The starting design was a nanobody, modelled against a DUF6869 domain-containing protein from Maritimibacter, where it lay across a largely helical surface rich in acidic and aromatic residues.

Target: MTAIDRHFIADALGVTDDSLPEGDLPLDRFGARYLDFLRATYETEAFDAHPDYWTDLLLEALIQRKPGLAFDAICAVLAACDDPEDLEIVAAGPLQELMDSHGTDLLTEIDGRANRAPRFRLALSMLWAEGGGPAMLKARIRAVAAEPEAVDNDDLPPAVGLT

Starting design: QVQLQESGGGLVQAGGSLRLSCAASGRLFRNDKLGWFRQAPGTEREFVAAITWRTGYTYYADSVKGRFTISIDKAKNTVYLQMNSLKPEDTAVYYCAAFLGASPDSDRTYWGQGTQVTVSS

The two are predicted to dock like this:
């Protein structure tokens, strides 16, 4: 159902539609691929040499131009996570960027997802909230985020409600 | 490993300006934040300003908004803090930090040695 439009992908990557596979990109496929990219690259200098660097470019374009779809795409990334370390890298990277750029525009989406998705609540607890930014956004995130001691090293809440 | 070196501190009169620099040696990663914290004697270290290396997104403590500006020069691996309209309560040792993730208190955080800023009335 939810997918990234093929024409948007072509435009974001600076290629023609004909150079892409047929059809739109399902968010679950995108999410799994992007997480593999993050795992391989978040501590490397040559992240832009990775063959899946296109996933990073695409998510950045979504954050900038389609923040509602970026929200859903990031939830698909969260659903693909296996352990708390995966959540930490997604929270510090794309989730933080989305909240910094568009969080106040996404309050309904944040509330709705936090209400039904315990893993989303845990991911929100991993955001850095000490900086500036709208007080209402920070208060809303703090109100719905999981408590800091909610997870041990090997145990994530289930992915239910994320997608 | 990243090493951070602050410069630009000094003595200035209230209402004056200073510009702090923090040069990073080593490679910063895409999601690193660079920032400034400060500590006056007998107080806990407090957040001042930060910037995300990749995006340039900025964060400011409420006490400095409108007076301080953080910026980066990626070619020089350097972050700057322009401090205007300085007040005596801005007097502190200012530390540069590079950190990843949700908290600057993690073992992934790198700290500079600090530079003294003194604002006289």
């Amino acid at each position: 159902m939810t997918a990234i439009d093929r024409h948007f992908i072509a435009d974001a990557l600076g290629v023609t539609d004909d150079s892409l596979p047929e059809g739109d990109l399902p968010l679950d496929r995108f999410g799994a691929r992007y997480l593999d990219f993050l795992r391989a690259t978040y501590e490397t200098e040559a992240f832009d040499a990775h063959p899946d660097y296109w996933t990073d470019l695409l998510l950045e374009a979504l954050i900038q131009r389609k923040p509602g779809l970026a929200f859903d795409a990031i939830c698909a990334v969260l659903a693909a996570c296996d352990d708390p370390e995966d959540l930490e890298i997604v929270a510090a990277g794309p989730l933080q960027e989305l909240m910094d750029s568009h969080g106040t525009d996404l309050l309904t989406e944040i509330d709705g997802r936090a209400n039904r998705a315990p893993r989303f609540r845990l991911a929100l607890s991993m955001l850095w909230a000490e900086g500036g930014g709208p007080a209402m956004l920070k208060a809303r995130i703090r109100a719905v985020a999981a408590e800091p001691e909610a997870v041990d090293n090997d145990d994530l809440p289930p992915a239910v409600g994320l997608t | 490993q990243v090493q951070l070196q602050e410069s630009g501190g000094g003595l200035v009169q209230a209402g004056g300006s200073l510009r702090l620099s923090c040069a990073a040696s080593g490679r910063l990663f895409r999601n690193d934040k660079l920032g400034w914290f400060r500590q006056a004697p007998g107080t806990e270290r407090e957040f001042v300003a930060a910037i995300t290396w990749r995006t340039g997104y900025t964060y400011y403590a409420d006490s400095v908004k409108g007076r301080f500006t953080i910026s980066i020069d990626k070619a020089k691996n350097t972050v700057y803090l322009q401090m205007n309209s300085l007040k005596p309560e801005d007097t502190a040792v200012y530390y540069c930090a590079a950190f990843l993730g949700a908290s600057p208190d993690s073992d992934r955080t790198y700290w500079g040695q600090g530079t003294q800023v003194t604002v006289s009335s």

Numbering runs sequentially along each chain, not by an antibody scheme. The binder's K33, F47, A50, Y59 and F99 gathered around the target's W128, while its R30 and R54 paired with target carboxylates. All structures and outcomes here were computed by prediction, and nothing was measured in a lab. Each variant was built on and compared with the best design so far, and only predicted improvements were kept.

## Variant 1: K33P/Y59D

With K33P/Y59D, the binder was predicted to bind less tightly. K33 in CDR1 and Y59 in CDR2 had both rested against the target's W128, with Y59 also hydrogen-bonding to the target's D100. No reliable pose emerged, but shortening both side chains plausibly left the tryptophan poorly covered.

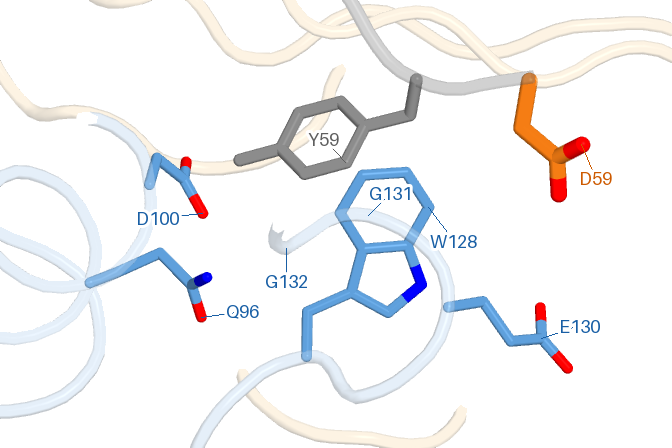
Y59D is shown near the target's D100 and W128, with the old side chain gray, the new one orange and target residues blue. Each close-up shows one of several predicted models, with close polar atoms joined by dashes; a bond that most other predictions lack is treated as absent in the text.

## Variant 2: Y59D/F99L/A102Q

Predicted binding after Y59D/F99L/A102Q was weaker. In CDR3, L99 still met the target's W128, and Q102 added a hydrogen bond to the target's M126 backbone. D59, however, traded the tyrosine's contacts with target D100 and W128 for the loop at G132 and G133, perhaps a poor exchange.

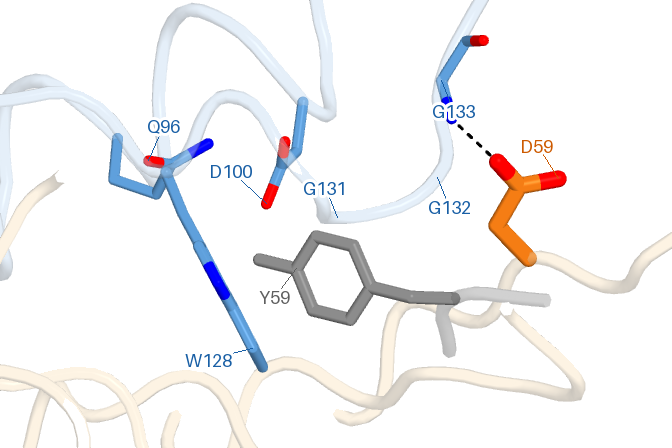
Y59D is shown with the target's D100, W128, G132 and G133.

## Variant 3: R30V/R54A

The computed effect of R30V/R54A on binding was strongly unfavorable. R30 in CDR1 had formed a salt bridge with the target's D56, and R54 in CDR2 with its D56, E60 and E97. The model could not place this variant confidently, possibly because neither replacement could complement that acidic patch.

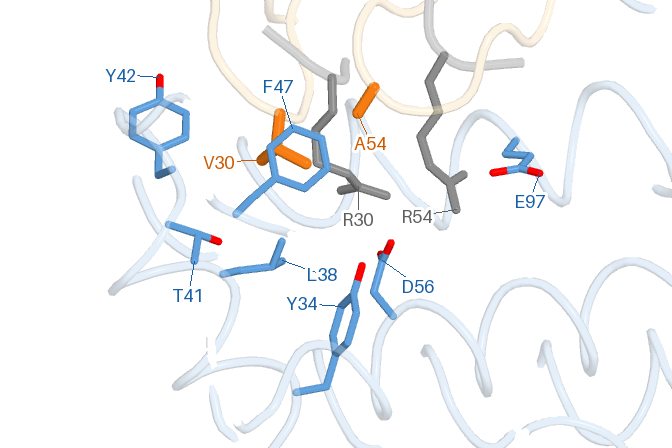
R30V/R54A is shown with the target's F47, D56 and E97.

## Variant 4: A50G/F99Y/L100V

With A50G/F99Y/L100V, the binder was expected to bind much less tightly. A50 in CDR2 and F99 had bordered the target's W128, while L100 in CDR3 had leaned on the target's Y42. Trimming side chains and adding a hydroxyl may have spoiled this nonpolar fit, though no dependable pose showed how.

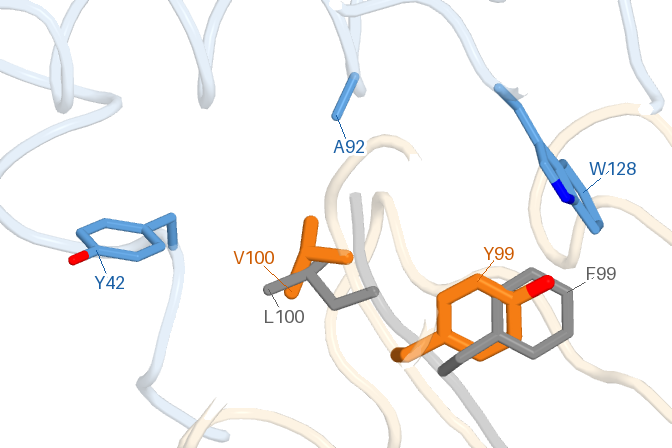
L100V and F99Y are shown with the target's Y42, A92 and W128.

## Variant 5: R30K/T55V

Modelled binding after R30K/T55V was weaker. K30 preserved the salt bridge to the target's D56, and V55 in CDR2 touched the target's E97 as threonine had. Valine offers a carboxylate no hydroxyl, which might matter, but the contacts did not explain the decline.

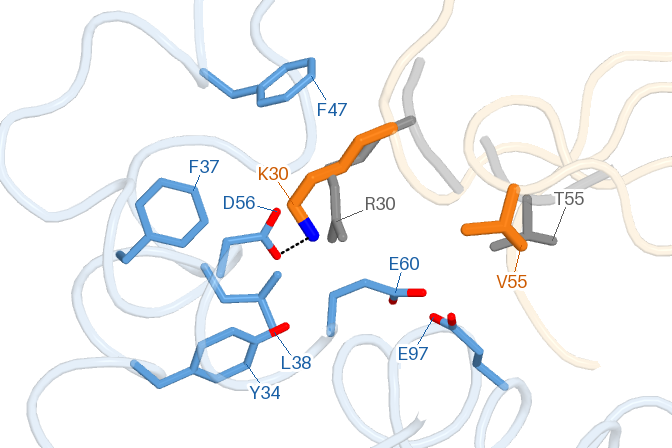
R30K/T55V is shown with the target's F37, F47, D56 and E97.

## Variant 6: F29L/R30F/Y57W

The predicted effect of F29L/R30F/Y57W was roughly neutral. L29 in CDR1 stayed against the target's E43, while W57 in CDR2 lost the tyrosine's hydrogen bond to the target's D100 backbone. F30 gave up the salt bridge but nestled against the target's F37, L38 and F47, suggesting that nonpolar packing could replace charge here.

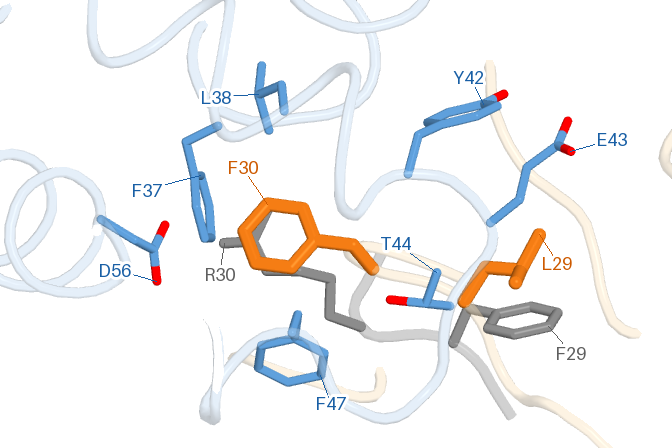
R30F and F29L are shown with the target's F37, L38, E43 and F47.

## Variant 7: Y59R/F99M/G101V

With Y59R/F99M/G101V, the binder was predicted to bind far less tightly. The edits removed both aromatic rings, Y59 and F99, from the target's W128 and added bulk where CDR3's G101 had only grazed target A92 and W128. Without a trustworthy pose, lost packing and crowding both remained possible causes.

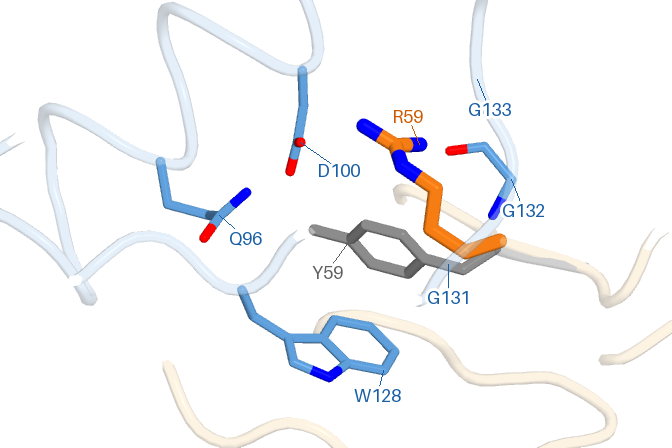
Y59R is shown near the target's D100 and W128, with the variant laid onto the earlier design's pose.

## Variant 8: A102Y

Computed binding after A102Y was about the same. Alanine had touched the target's M126, whereas tyrosine lay against the target's E88. The larger side chain apparently just exchanged one contact for another.

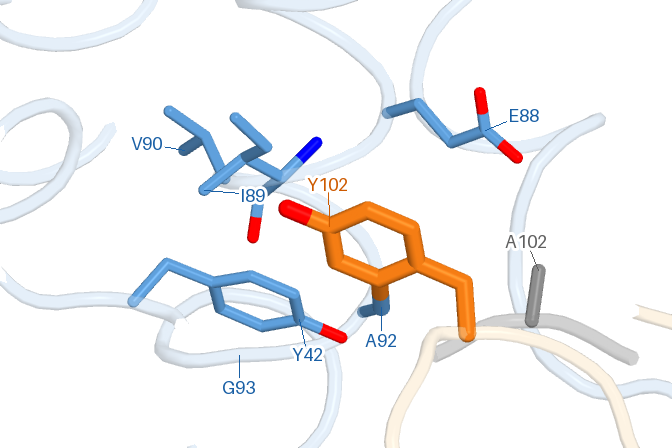
A102Y is shown near the target's E88, with the old binder laid onto the new pose.

## Variant 9: K33N/T55S

The modelled effect of K33N/T55S was strongly unfavorable, and the pose became uncertain. Lysine's long aliphatic stem had lain against the target's W128, which a short, polar asparagine would struggle to cover. Serine also removed a methyl group beside the target's E97, so neither edit could be singled out.

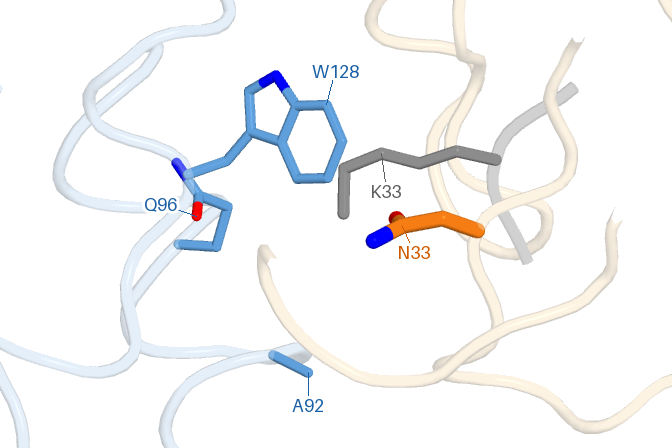
K33N is shown with the target's A92, Q96 and W128.

## Variant 10: F29S/K33R/S106G

With F29S/K33R/S106G, the binder was expected to bind about as tightly. R33 kept the contact with the target's W128 and hydrogen-bonded to its A92 backbone, consistent with a need for length here. S29 stayed beside target E43 and bonded to the target's Y42 backbone. CDR3 position 106 made no lasting contact either way.

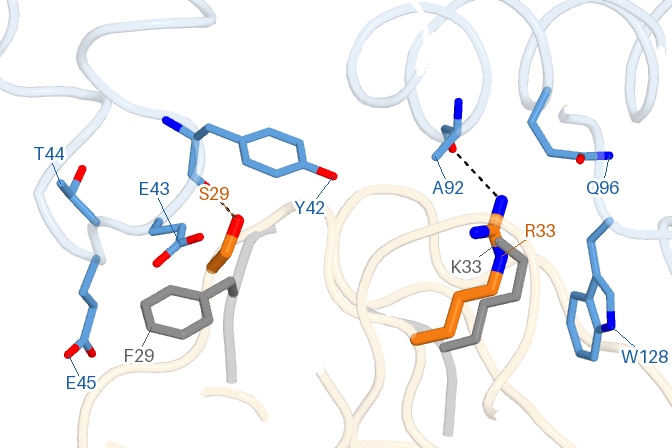
F29S and K33R are shown with the target's Y42, E43, A92 and W128.

## Variant 11: F29H/R54Y/Y59L

Predicted binding after F29H/R54Y/Y59L was much weaker, with no convincing pose. F29 had touched the target's E43, but its earlier replacements had been tolerated. Likelier causes were the loss of R54's charge and of Y59's ring and hydroxyl.

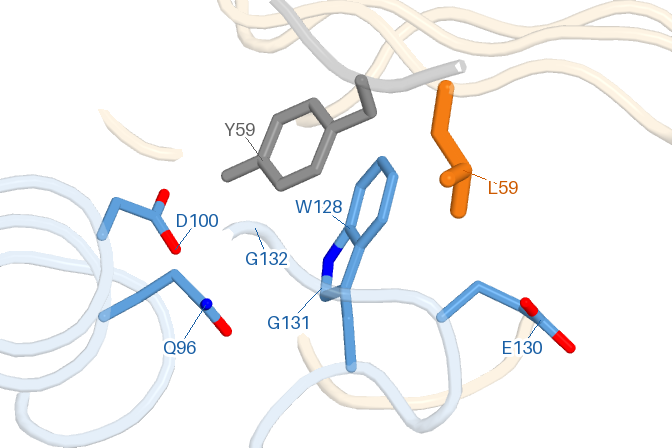
Y59L is shown with the target's D100, W128 and G131.

## Variant 12: R30L/N31S/T55N

The computed effect of R30L/N31S/T55N was favorable, making this the best design so far. L30 abandoned the salt bridge and settled against the target's F37, T41 and F47. In CDR1, N31 had touched target G93, whereas S31 hydrogen-bonded to the target's I89 backbone. N55 turned simple contact with target E97 into a hydrogen bond. Together these gains apparently outweighed the lost charge pairs, including binder R54's with target E60.

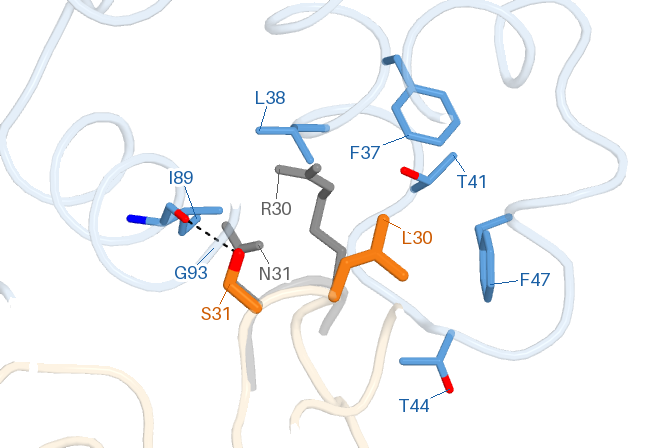
R30L and N31S are shown with the target's F37, T41, F47 and I89, with the old binder laid onto the new pose.

## Variant 13: Y59S

With Y59S, the binder was predicted to bind much less tightly, and could not be placed reliably. This edit isolated position 59. Serine retains a hydroxyl but probably cannot reach the target's D100, and it has no ring to lay against the target's W128 and G131.

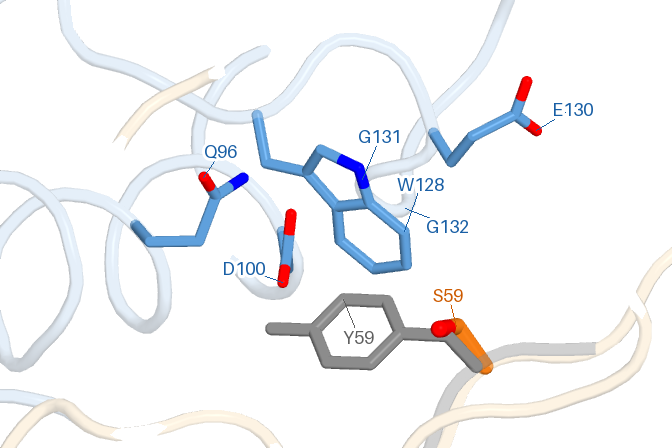
Y59S is shown near the target's D100, W128 and G131, with the variant laid onto the earlier design's pose.

## Variant 14: T52H

Modelled binding after T52H was weaker. T52 in CDR2 had no consistent partner, and histidine merely brushed the target's A92 and G93. Meanwhile the binder's F29 and S31 lost their packing against target I89. In this pose, the added bulk seemingly disturbed CDR1 for little return.

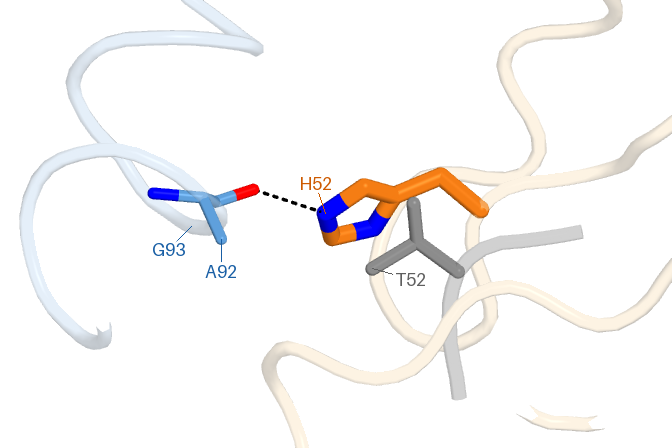
T52H is shown with the target's A92 and G93.

## Variant 15: L28N

The predicted effect of L28N was strongly favorable, and it was carried forward. This CDR1 leucine had only skimmed the target's Y42, E43 and T44. Asparagine hydrogen-bonded to the backbone of target T41 and T44 and lay against target F47, its amide apparently suiting the exposed main chain. The pose shifted, bringing binder G26 to target E45 and binder W53 to target F47, while binder F29 lost contacts.

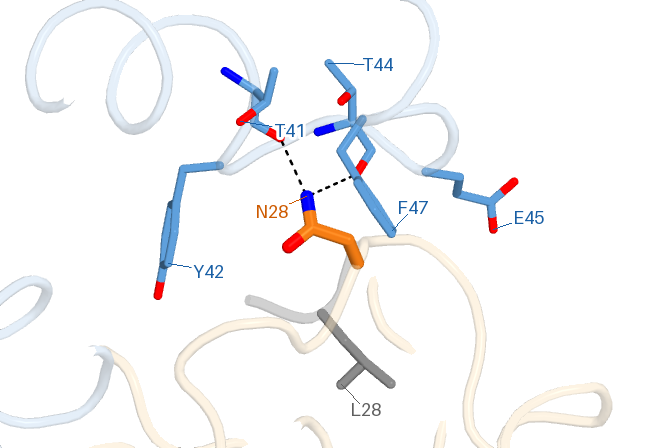
L28N is shown with the target's T41, T44 and F47, with the old binder laid onto the new pose.

## Variant 16: T52H/N55S

With T52H/N55S, the binder was expected to bind more tightly, and both edits were kept. T52 had hardly reached target D100, but H52 hydrogen-bonded to the target's A92 backbone and fitted against its G93, Q96 and E97. S55 sat against target E97, which N55 by then only grazed. CDR3's G101 and R108 also engaged target E88. The shifted pose, the smaller neighbor or both may have made room for a histidine that had fared poorly before.

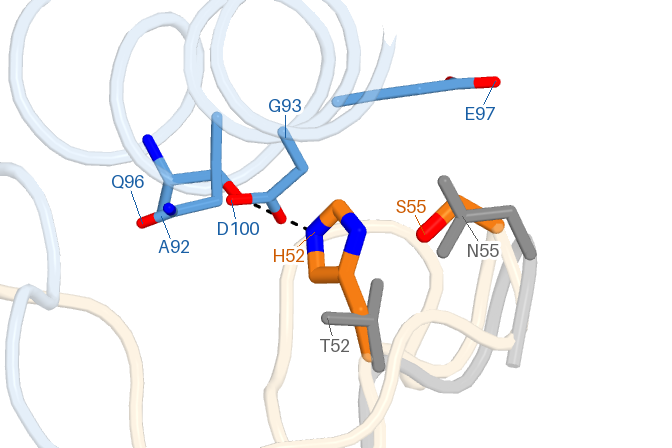
T52H/N55S is shown with the target's A92, G93, Q96 and E97.

## What the target wants

The best design overall carried L28N/R30L/N31S/T52H/T55S. It had a confidently modelled interface and was predicted to bind far better than the start.

Final design: QVQLQESGGGLVQAGGSLRLSCAASGRNFLSDKLGWFRQAPGTEREFVAAIHWRSGYTYYADSVKGRFTISIDKAKNTVYLQMNSLKPEDTAVYYCAAFLGASPDSDRTYWGQGTQVTVSS

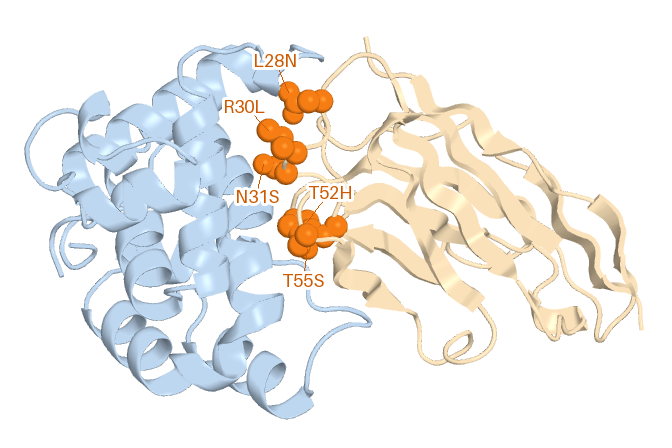
The final complex is shown with the target pale blue, the binder pale orange and side chains that differ from the start as orange spheres.

The predictions favor enclosing the target's W128 with tyrosine at binder position 59, a long side chain at 33 and probably phenylalanine at 99. They also favor arginine at 54, facing the target's D56, E60 and E97, and a sizeable nonpolar residue at 30, against the target's F37 and F47. Elsewhere they favor hydrogen bonds to the target's backbone, most clearly from asparagine at binder position 28, and also from serine at 31 and histidine at 52, although histidine appeared to depend on its surroundings.

Binder positions 29 and 102 seemed more forgiving. The predictions argue against replacing the binder's Y59, shortening its K33 or neutralizing its R54, though of these only Y59 was tested alone.